# Editing a minibinder against a GAF domain-containing protein

The target is a GAF domain-containing protein from Mycoplasmatota, possibly just one domain of it: MMMKLHEMLPIAKSLLDSQPNTQATLANATAFLKETLSDINWVGFYLYDGKALTVGPFQGKVACAYIPLGKGVCGEAAAARSTMVVDDVHSHDNHIVCDAASRSEAVVPIVIKNRLYGVLDVDSPSLARFDQETVAFLEAFVDLLTKSIDI

The starting binder is a 93-residue minibinder: NKKEKEKLLQELLKYGAKFLKLVAEGKDSSEELAKIAKTAKKMAKLGSKKNGDELLKLLSQLENIYKKGITENEAAVLIHRITMVFRKIYDEN

Modelled complex:
Amino acid sequence: MMMKLHEMLPIAKSLLDSQPNTQATLANATAFLKETLSDINWVGFYLYDGKALTVGPFQGKVACAYIPLGKGVCGEAAAARSTMVVDDVHSHDNHIVCDAASRSEAVVPIVIKNRLYGVLDVDSPSLARFDQETVAFLEAFVDLLTKSIDI
Amino acid sequence: NKKEKEKLLQELLKYGAKFLKLVAEGKDSSEELAKIAKTAKKMAKLGSKKNGDELLKLLSQLENIYKKGITENEAAVLIHRITMVFRKIYDEN
């Protein structure tokens, strides 16, 4: 694919900024990412309720509904408030298996006004799918998302 | 050819971004719409009949809604859909 992912960010911004509410924003964010990124089998949000992460809007197969902070890649990213990239989920000691087809994973925390809102979680059936360019795109996307829902 | 398709996709992303910004700001975006239309018509000729016809249908929807007073969300959705069809055409032989 010759298209640069960062060139999609203006469209992403306009889509995210023009939704009627946060629920619609999160739902269409997952659709946008699923349509824009190749070779992924799951993309979605886990939202923090003050105790744990609960699955929010997503694209893909039925997923784990609850993830404690610090557990799995999502729980680690949430607890650390930093992006986690796992090139091989089967080699990750603290991995929670929700979909056996997933082989690599990227999780970007969503922090709004210094509070954990949740995480963006993206899975691929390919090893090491989330290279530096893709991770940078996901982080920029989450930055746009936080600005769109922090109103 | 693939090189021409890539050029047209890059043009769409450039013109689309400016169109969306102007719509969001409530400014005149008619010049960028005209550029998008020209680019989309060229791309449709390079695609299969199915994808080319779909692209021209989306362009017609965009132009019709624009005349009625397009919202930022309508513009974003239609530009995104047009971009996805450009990618389909780019990925054809």

The site on the target is mostly helical. Met8, Pro10, Ile11, Leu15 and Phe32 provide nonpolar surface, while Glu7, Ser14, Asp17, Ser18, Glu35 and Thr36 provide polar groups. Met1, Met2, Met3 and Gln19 lie in loops. The binder meets this site with helices 1 and 4.

All structures and outcomes here are computed predictions, with no laboratory measurement behind them. Each trial edits the working design, meaning the best one so far, and is compared with it.

## Trial 1: Ala17 to Asp

With Ala17 to Asp in helix 1, the binder is predicted to bind more weakly than the working design. Both side chains rest against target Pro10, but aspartate brings a charge to a nonpolar ring that cannot hydrogen-bond to it. Binder Leu13 also loses target Glu7, and binder Leu20 loses target Ile11, suggesting that the helix sits less snugly. Ala17 stays.

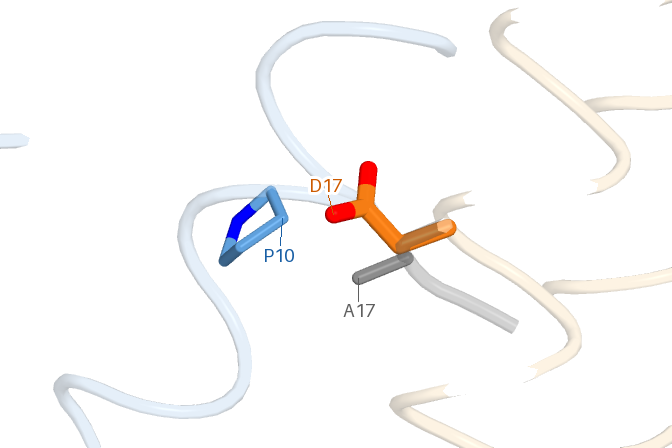
Binder Ala17 to Asp beside target Pro10, with the old side chain in gray, the new one in orange and target residues in blue. Throughout, dashed lines are the polar contacts of just the one model drawn; the description keeps to bonds found in a majority of the models.

## Trial 2: His80 to Phe

There is reason to expect that His80 to Phe, in helix 4, makes binding stronger. Histidine lies against target Phe32 and hydrogen-bonds to target Glu35. Phenylalanine gives up that bond but still touches both residues, and it also reaches target Met8 and Ile11. A nonpolar ring in this largely hydrophobic patch probably gains more from burial than the hydrogen bond was worth. Phe80 enters the working design.

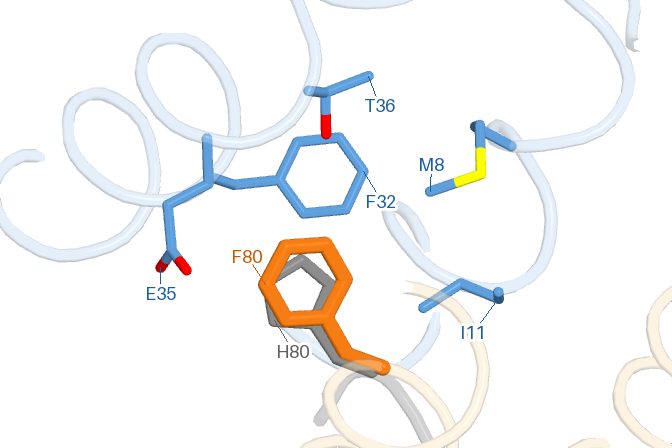
Binder His80 to Phe among target Met8, Ile11, Phe32, Glu35 and Thr36.

## Trial 3: Arg87 to Gln

For the Arg87 to Gln variant, the predicted strength of binding persists. From helix 4, arginine touches target Met3 and Thr36 and hydrogen-bonds to the backbone of Thr36. The shorter, neutral glutamine keeps only Met3. The link to Thr36 apparently adds little, perhaps because water can satisfy the same backbone group. Arg87 stays.

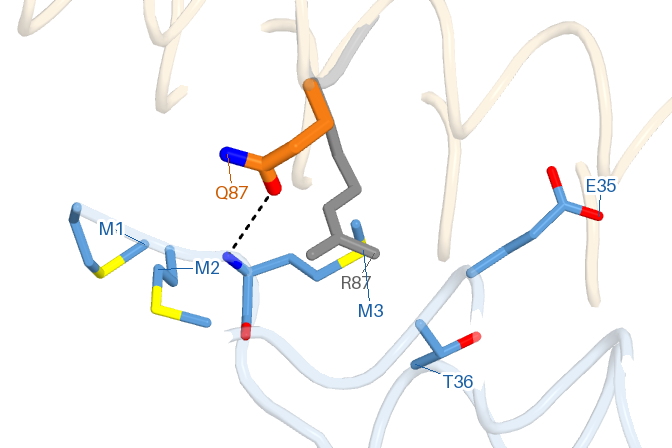
Binder Arg87 to Gln near target Met3, Glu35 and Thr36.

## Trial 4: Ala76 to Met

If the binder undergoes Ala76 to Met in helix 4, its complex is expected to form far less readily. Methionine touches target Ser14 and Leu15, just as alanine does, so its length finds no new partner. Meanwhile binder Asn73 loses a hydrogen bond and its packing with target Ser18, and binder Leu20 loses target Ile11. The likely cause is crowding: a long side chain in a tight space holds its neighbors off the target. The edit is dropped.

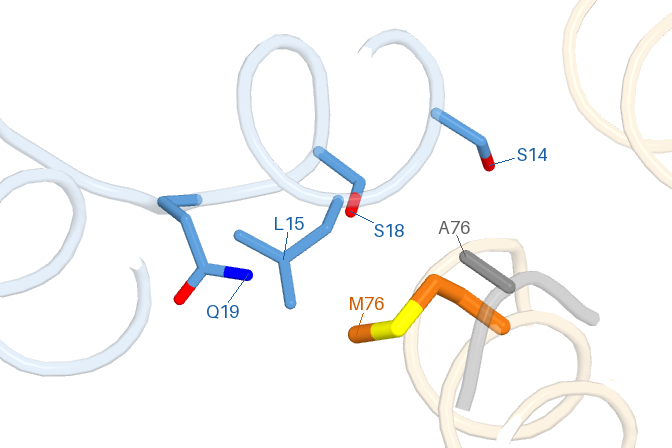
Binder Ala76 to Met with target Ser14, Leu15, Ser18 and Gln19.

## Trial 5: Glu72 to Gln and Ala76 to Ser

With Glu72 to Gln and Ala76 to Ser, both in helix 4, the binder is predicted to bind more strongly than the working design. Gln72 keeps glutamate's contact with target Ser18 and adds a hydrogen bond to the backbone of target Ser14; an amide can donate such a bond, whereas a carboxylate cannot. Ser76 keeps alanine's contacts with target Ser14 and Leu15, and hydrogen-bonds to both the side chain and backbone of Ser14.

Serine adds a hydroxyl with little bulk, which plausibly suits this close approach. Because the edits arrive together, neither can be credited alone. Both are carried forward.

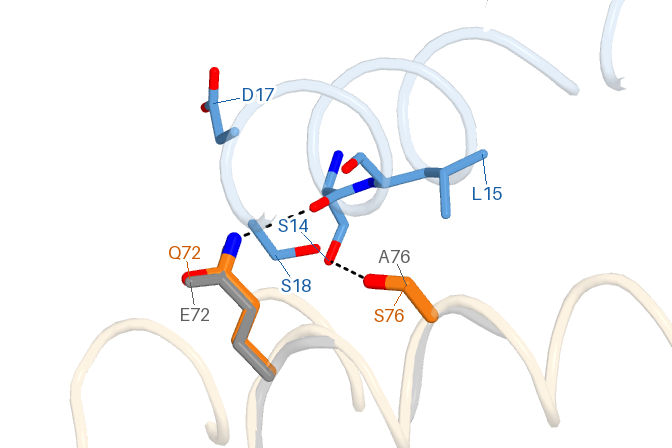
Binder Glu72 to Gln and Ala76 to Ser facing target Ser14, Leu15, Asp17 and Ser18.

## Trial 6: Glu6 to Asn and Tyr66 to Phe

We can expect Glu6 to Asn with Tyr66 to Phe to make binding neither stronger nor weaker. In helix 1, Glu6 only grazes target Met2, and Asn6 grazes target Met1 instead. Position 66, in helix 3, has no lasting target contact with or without its hydroxyl. Binder Tyr90 picks up target Met2, to no evident benefit. Neither edit is kept.

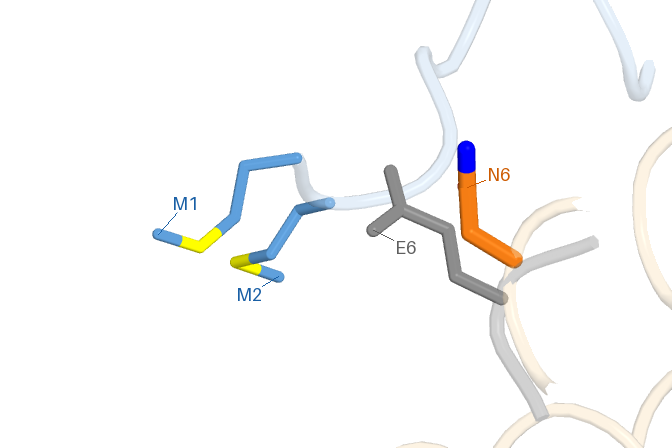
Binder Glu6 to Asn near target Met1 and Met2.

## Trial 7: Asn64 to Asp

For the Asn64 to Asp variant, the computed strength of binding holds steady. This helix 3 position stays clear of the target in both forms, so the new negative charge has no partner across the interface. The working design is unchanged.

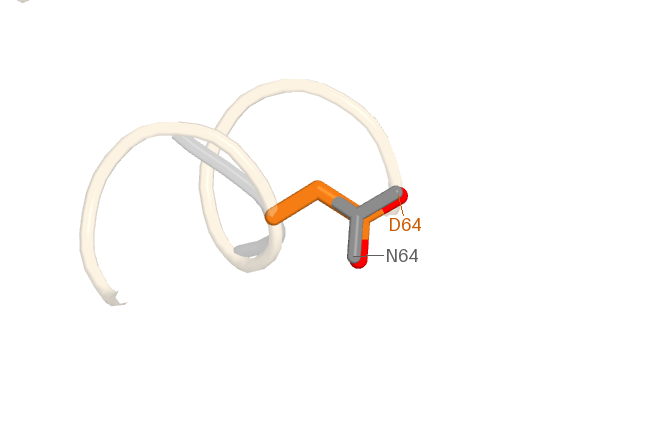
Binder Asn64 to Asp, with no target residue close enough to draw.

## Trial 8: Ser76 to Phe

If the binder undergoes Ser76 to Phe, its complex is predicted to form far less readily. The ring keeps target Leu15 and reaches target Ile11 and Phe32, but serine's hydrogen bonds to target Ser14 vanish. The neighbors suffer too: binder Gln72 loses its bond to the Ser14 backbone, Asn73 its bond to target Ser18, and Leu20 its contact with target Ile11.

As with methionine, bulk here seems to disturb the surrounding fit, and new hydrophobic contacts do not repay the loss. Ser76 stays.

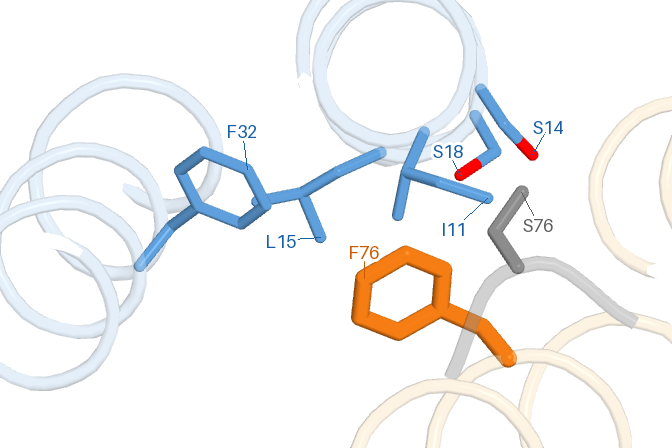
Binder Ser76 to Phe among target Ile11, Ser14, Leu15, Ser18 and Phe32.

## Trial 9: Glu6 to Asn and Ile82 to Met

With Glu6 to Asn and Ile82 to Met, the binder is predicted to bind about as strongly as the working design. Asn6 brushes target Met2 and Met3, where glutamate brushes only Met2. Position 82 belongs to helix 4, yet neither isoleucine nor methionine there engages the target, so this swap of nonpolar side chains offers it little. Neither edit is kept.

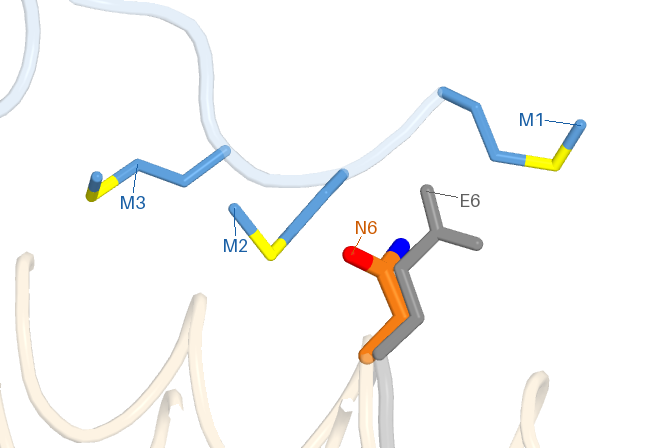
Binder Glu6 to Asn near target Met1, Met2 and Met3.

## Trial 10: Glu6 to Asn and Asp91 to Lys

There is reason to expect that Glu6 to Asn with Asp91 to Lys leaves binding about the same. In place of glutamate's faint contact with target Met2, Asn6 lies against target Met1 and hydrogen-bonds to its backbone. Binder Tyr90 gains target Met2, while position 91, in helix 4, holds no target contact with either charge. Chain ends are often mobile, which may be why these new contacts count for little. Both edits are set aside.

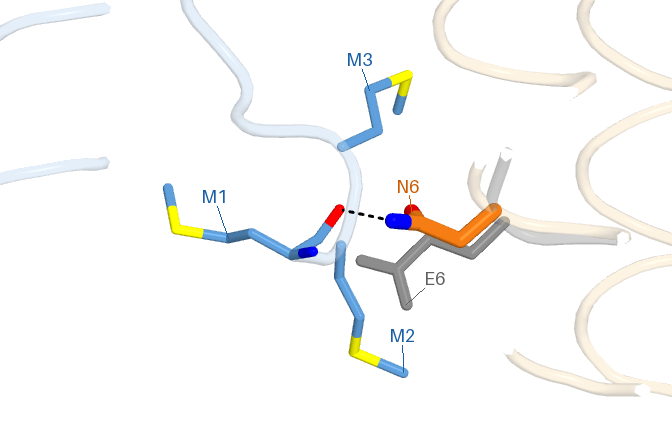
Binder Glu6 to Asn alongside target Met1, Met2 and Met3.

## Trial 11: Ala17 to Leu and Leu20 to Glu

For the variant with Ala17 to Leu and Leu20 to Glu, both in helix 1, the predicted strength of binding shrinks sharply. Leu17 keeps target Pro10 and adds target Ile11. Glu20 trades leucine's packing against target Ile11 and Ser14 for a hydrogen bond to Ser14.

The surroundings rearrange as well. Binder Leu13 moves from target Glu7 to Ile11. Binder Gln72 and Ser76 lose their bonds to the Ser14 backbone, while Ser76 bonds to target Ser18 and binder Asn73 to its backbone. Extra bulk at 17, a charge replacing nonpolar packing at 20, or both could be responsible; this trial cannot separate them. Both edits are dropped.

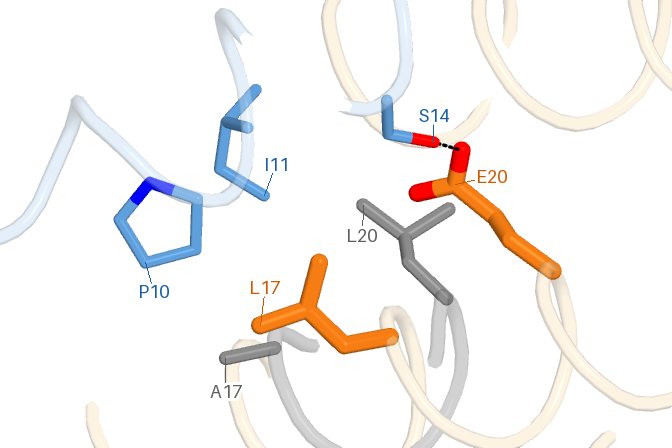
Binder Ala17 to Leu and Leu20 to Glu facing target Pro10, Ile11 and Ser14.

## Trial 12: Glu6 to Asn

If the binder undergoes Glu6 to Asn alone, its complex is expected to form about as readily. Asparagine rests against target Met1, replacing glutamate's glancing contact with Met2. Its partners vary from trial to trial, which suggests a loosely held edge of the interface. Glu6 stays.

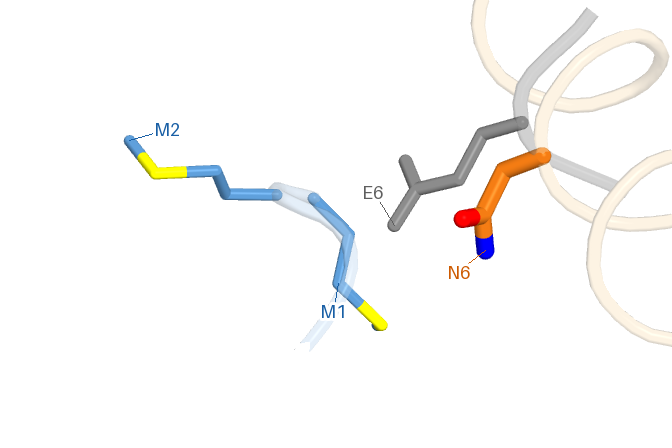
Binder Glu6 to Asn beside target Met1 and Met2.

## Trial 13: Glu6 to Asn and Ile65 to Leu

With Glu6 to Asn and Ile65 to Leu, the binder is predicted to bind about as strongly as the working design. Asn6 meets target Met2 more fully than glutamate does, and binder Tyr90 touches Met2 as well. Position 65, in helix 3, has no stable target contact as either isomer. Again, extra contact with the target's tip seems to bring little, and neither edit is kept.

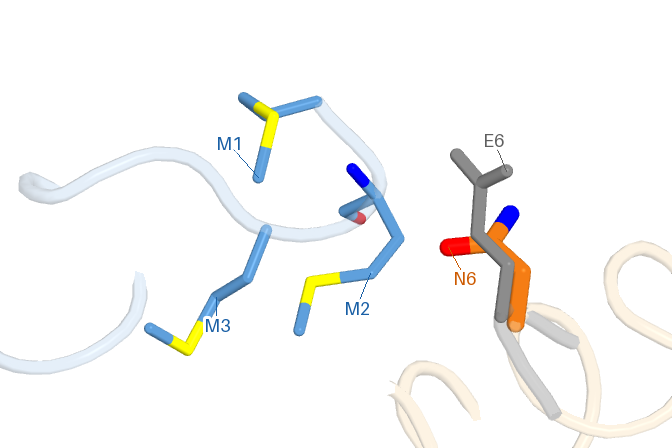
Binder Glu6 to Asn next to target Met1, Met2 and Met3.

## Trial 14: Ala34 to Thr

We can expect Ala34 to Thr to make binding neither stronger nor weaker. The position is in helix 2, away from the interface, and neither alanine nor the larger, polar threonine reaches the target. Ala34 stays.

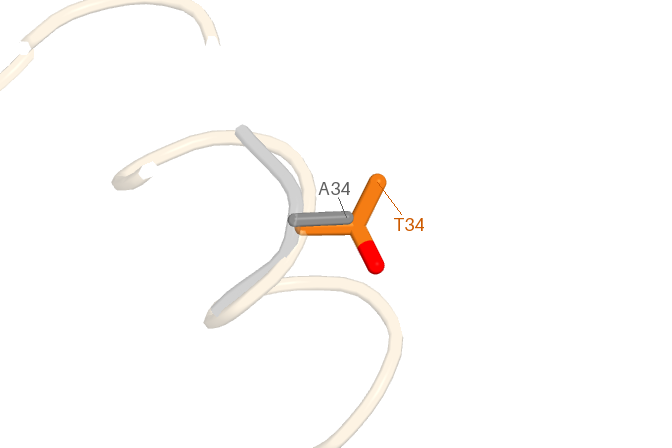
Binder Ala34 to Thr, with no target residue near enough to show.

## Trial 15: Asp91 to Lys

For the Asp91 to Lys variant, the predicted strength of binding persists. Neither side chain keeps in touch with the target, which probably explains why even a charge reversal goes unnoticed. The result agrees with trial 10, and Asp91 stays.

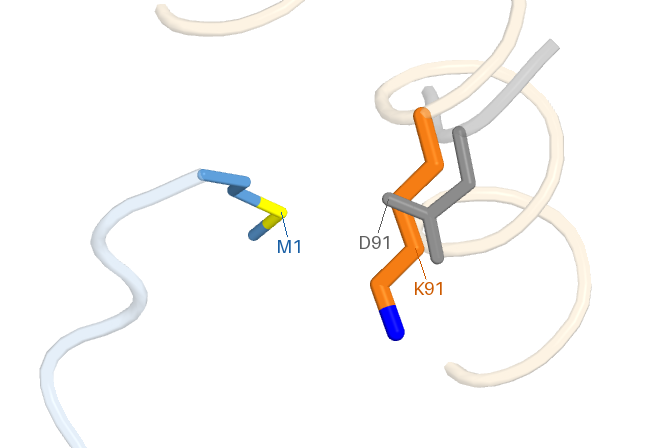
Binder Asp91 to Lys with target Met1.

## Trial 16: Gln10 to Arg

If the binder undergoes Gln10 to Arg in helix 1, its complex is predicted to form about as readily. Glutamine only skims target Glu7. Arginine could in principle form a salt bridge with that carboxylate, but in the model it too only skims it. Placing opposite charges nearby does not guarantee that they pair. Gln10 stays.

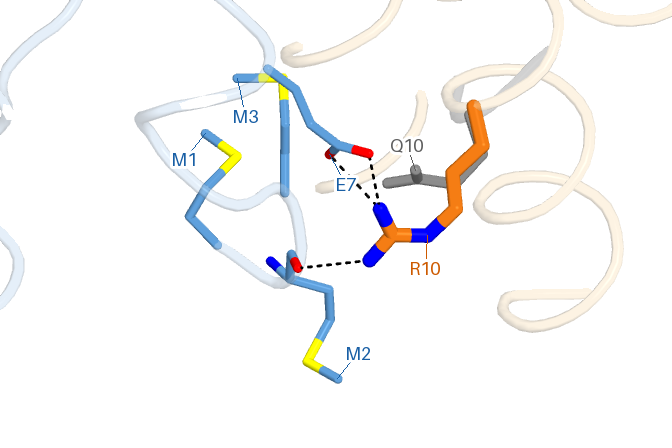
Binder Gln10 to Arg near target Glu7, Met1, Met2 and Met3.

## Trial 17: Arg87 to Ile

With Arg87 to Ile, the binder is expected to bind about as strongly as the working design. Isoleucine keeps target Met3 but loses arginine's packing and backbone hydrogen bond with target Thr36, while binder Tyr90 gains target Met2. A nonpolar side chain appears to serve as well as a polar one beside Met3. The edit is not kept.

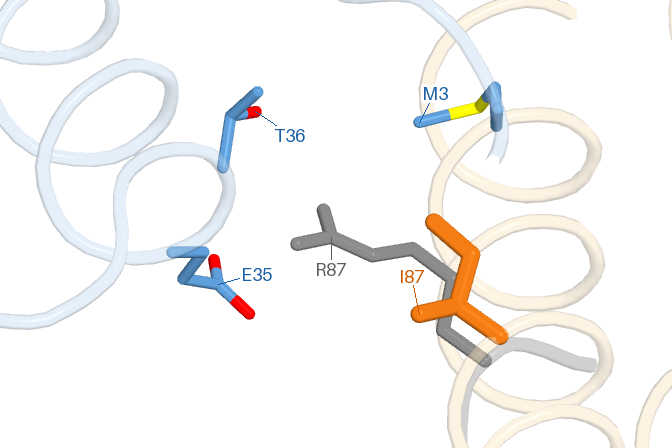
Binder Arg87 to Ile with target Met3, Glu35 and Thr36.

## Trial 18: Arg87 to Lys

There is reason to expect that Arg87 to Lys leaves binding about the same. Lysine preserves the positive charge and the contact with target Met3, but lets go of target Thr36. Every side chain tried here touches Met3, and neither charge nor the bond to Thr36 appears necessary. Arg87 stays.

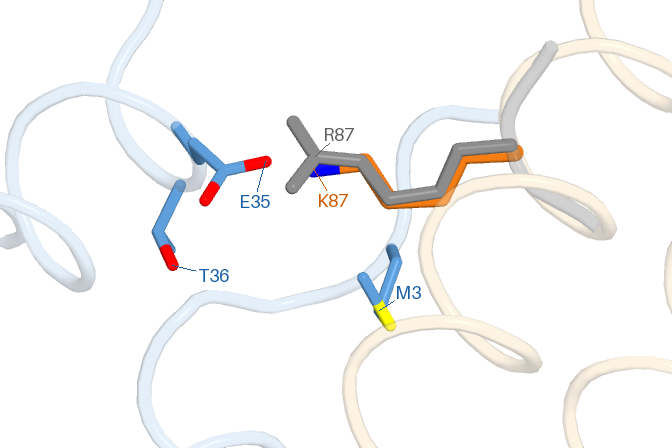
Binder Arg87 to Lys near target Met3, Glu35 and Thr36.

## The final design

The best design overall is the one from trial 5, carrying Glu72 to Gln, Ala76 to Ser and His80 to Phe: NKKEKEKLLQELLKYGAKFLKLVAEGKDSSEELAKIAKTAKKMAKLGSKKNGDELLKLLSQLENIYKKGITQNEASVLIFRITMVFRKIYDEN

It is predicted to bind far more strongly than the starting binder, and its interface is modelled with confidence. All three edits lie in helix 4. The model also shows a salt bridge between the unedited binder Arg81 and target Glu35.

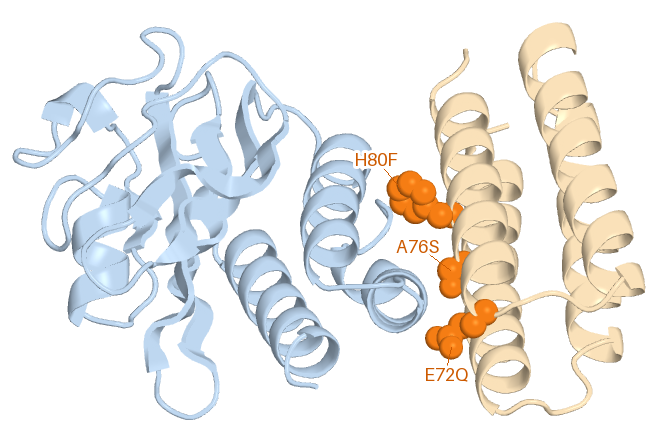
The whole final complex, with the target in pale blue, the binder in pale orange and the side chains that differ from the start as orange spheres.

## What this target wants from a binder

On helix 4, the predictions favor a nonpolar aromatic ring at binder position 80, set against target Met8, Ile11 and Phe32. They favor a small side chain at 76, where serine together with glutamine at 72 hydrogen-bonds to target Ser14, next to the bond from binder Asn73 to target Ser18. Binder Ile79, Arg81, Thr83 and Met84 complete this face, though no trial tests them.

On helix 1, the predictions favor keeping the small Ala17 against target Pro10 and the nonpolar Leu20 against target Ile11 and Ser14, with the unedited Leu9 and Leu13 covering target Met3. Binder position 87 tolerates varied chemistry, and the edits tried at 6, 10 and positions off the interface make little predicted difference.

The changes to avoid are bulky residues at 76, aspartate at 17, and the combination of leucine at 17 with glutamate at 20. Each is predicted to weaken binding, and each costs contacts beyond the edited positions.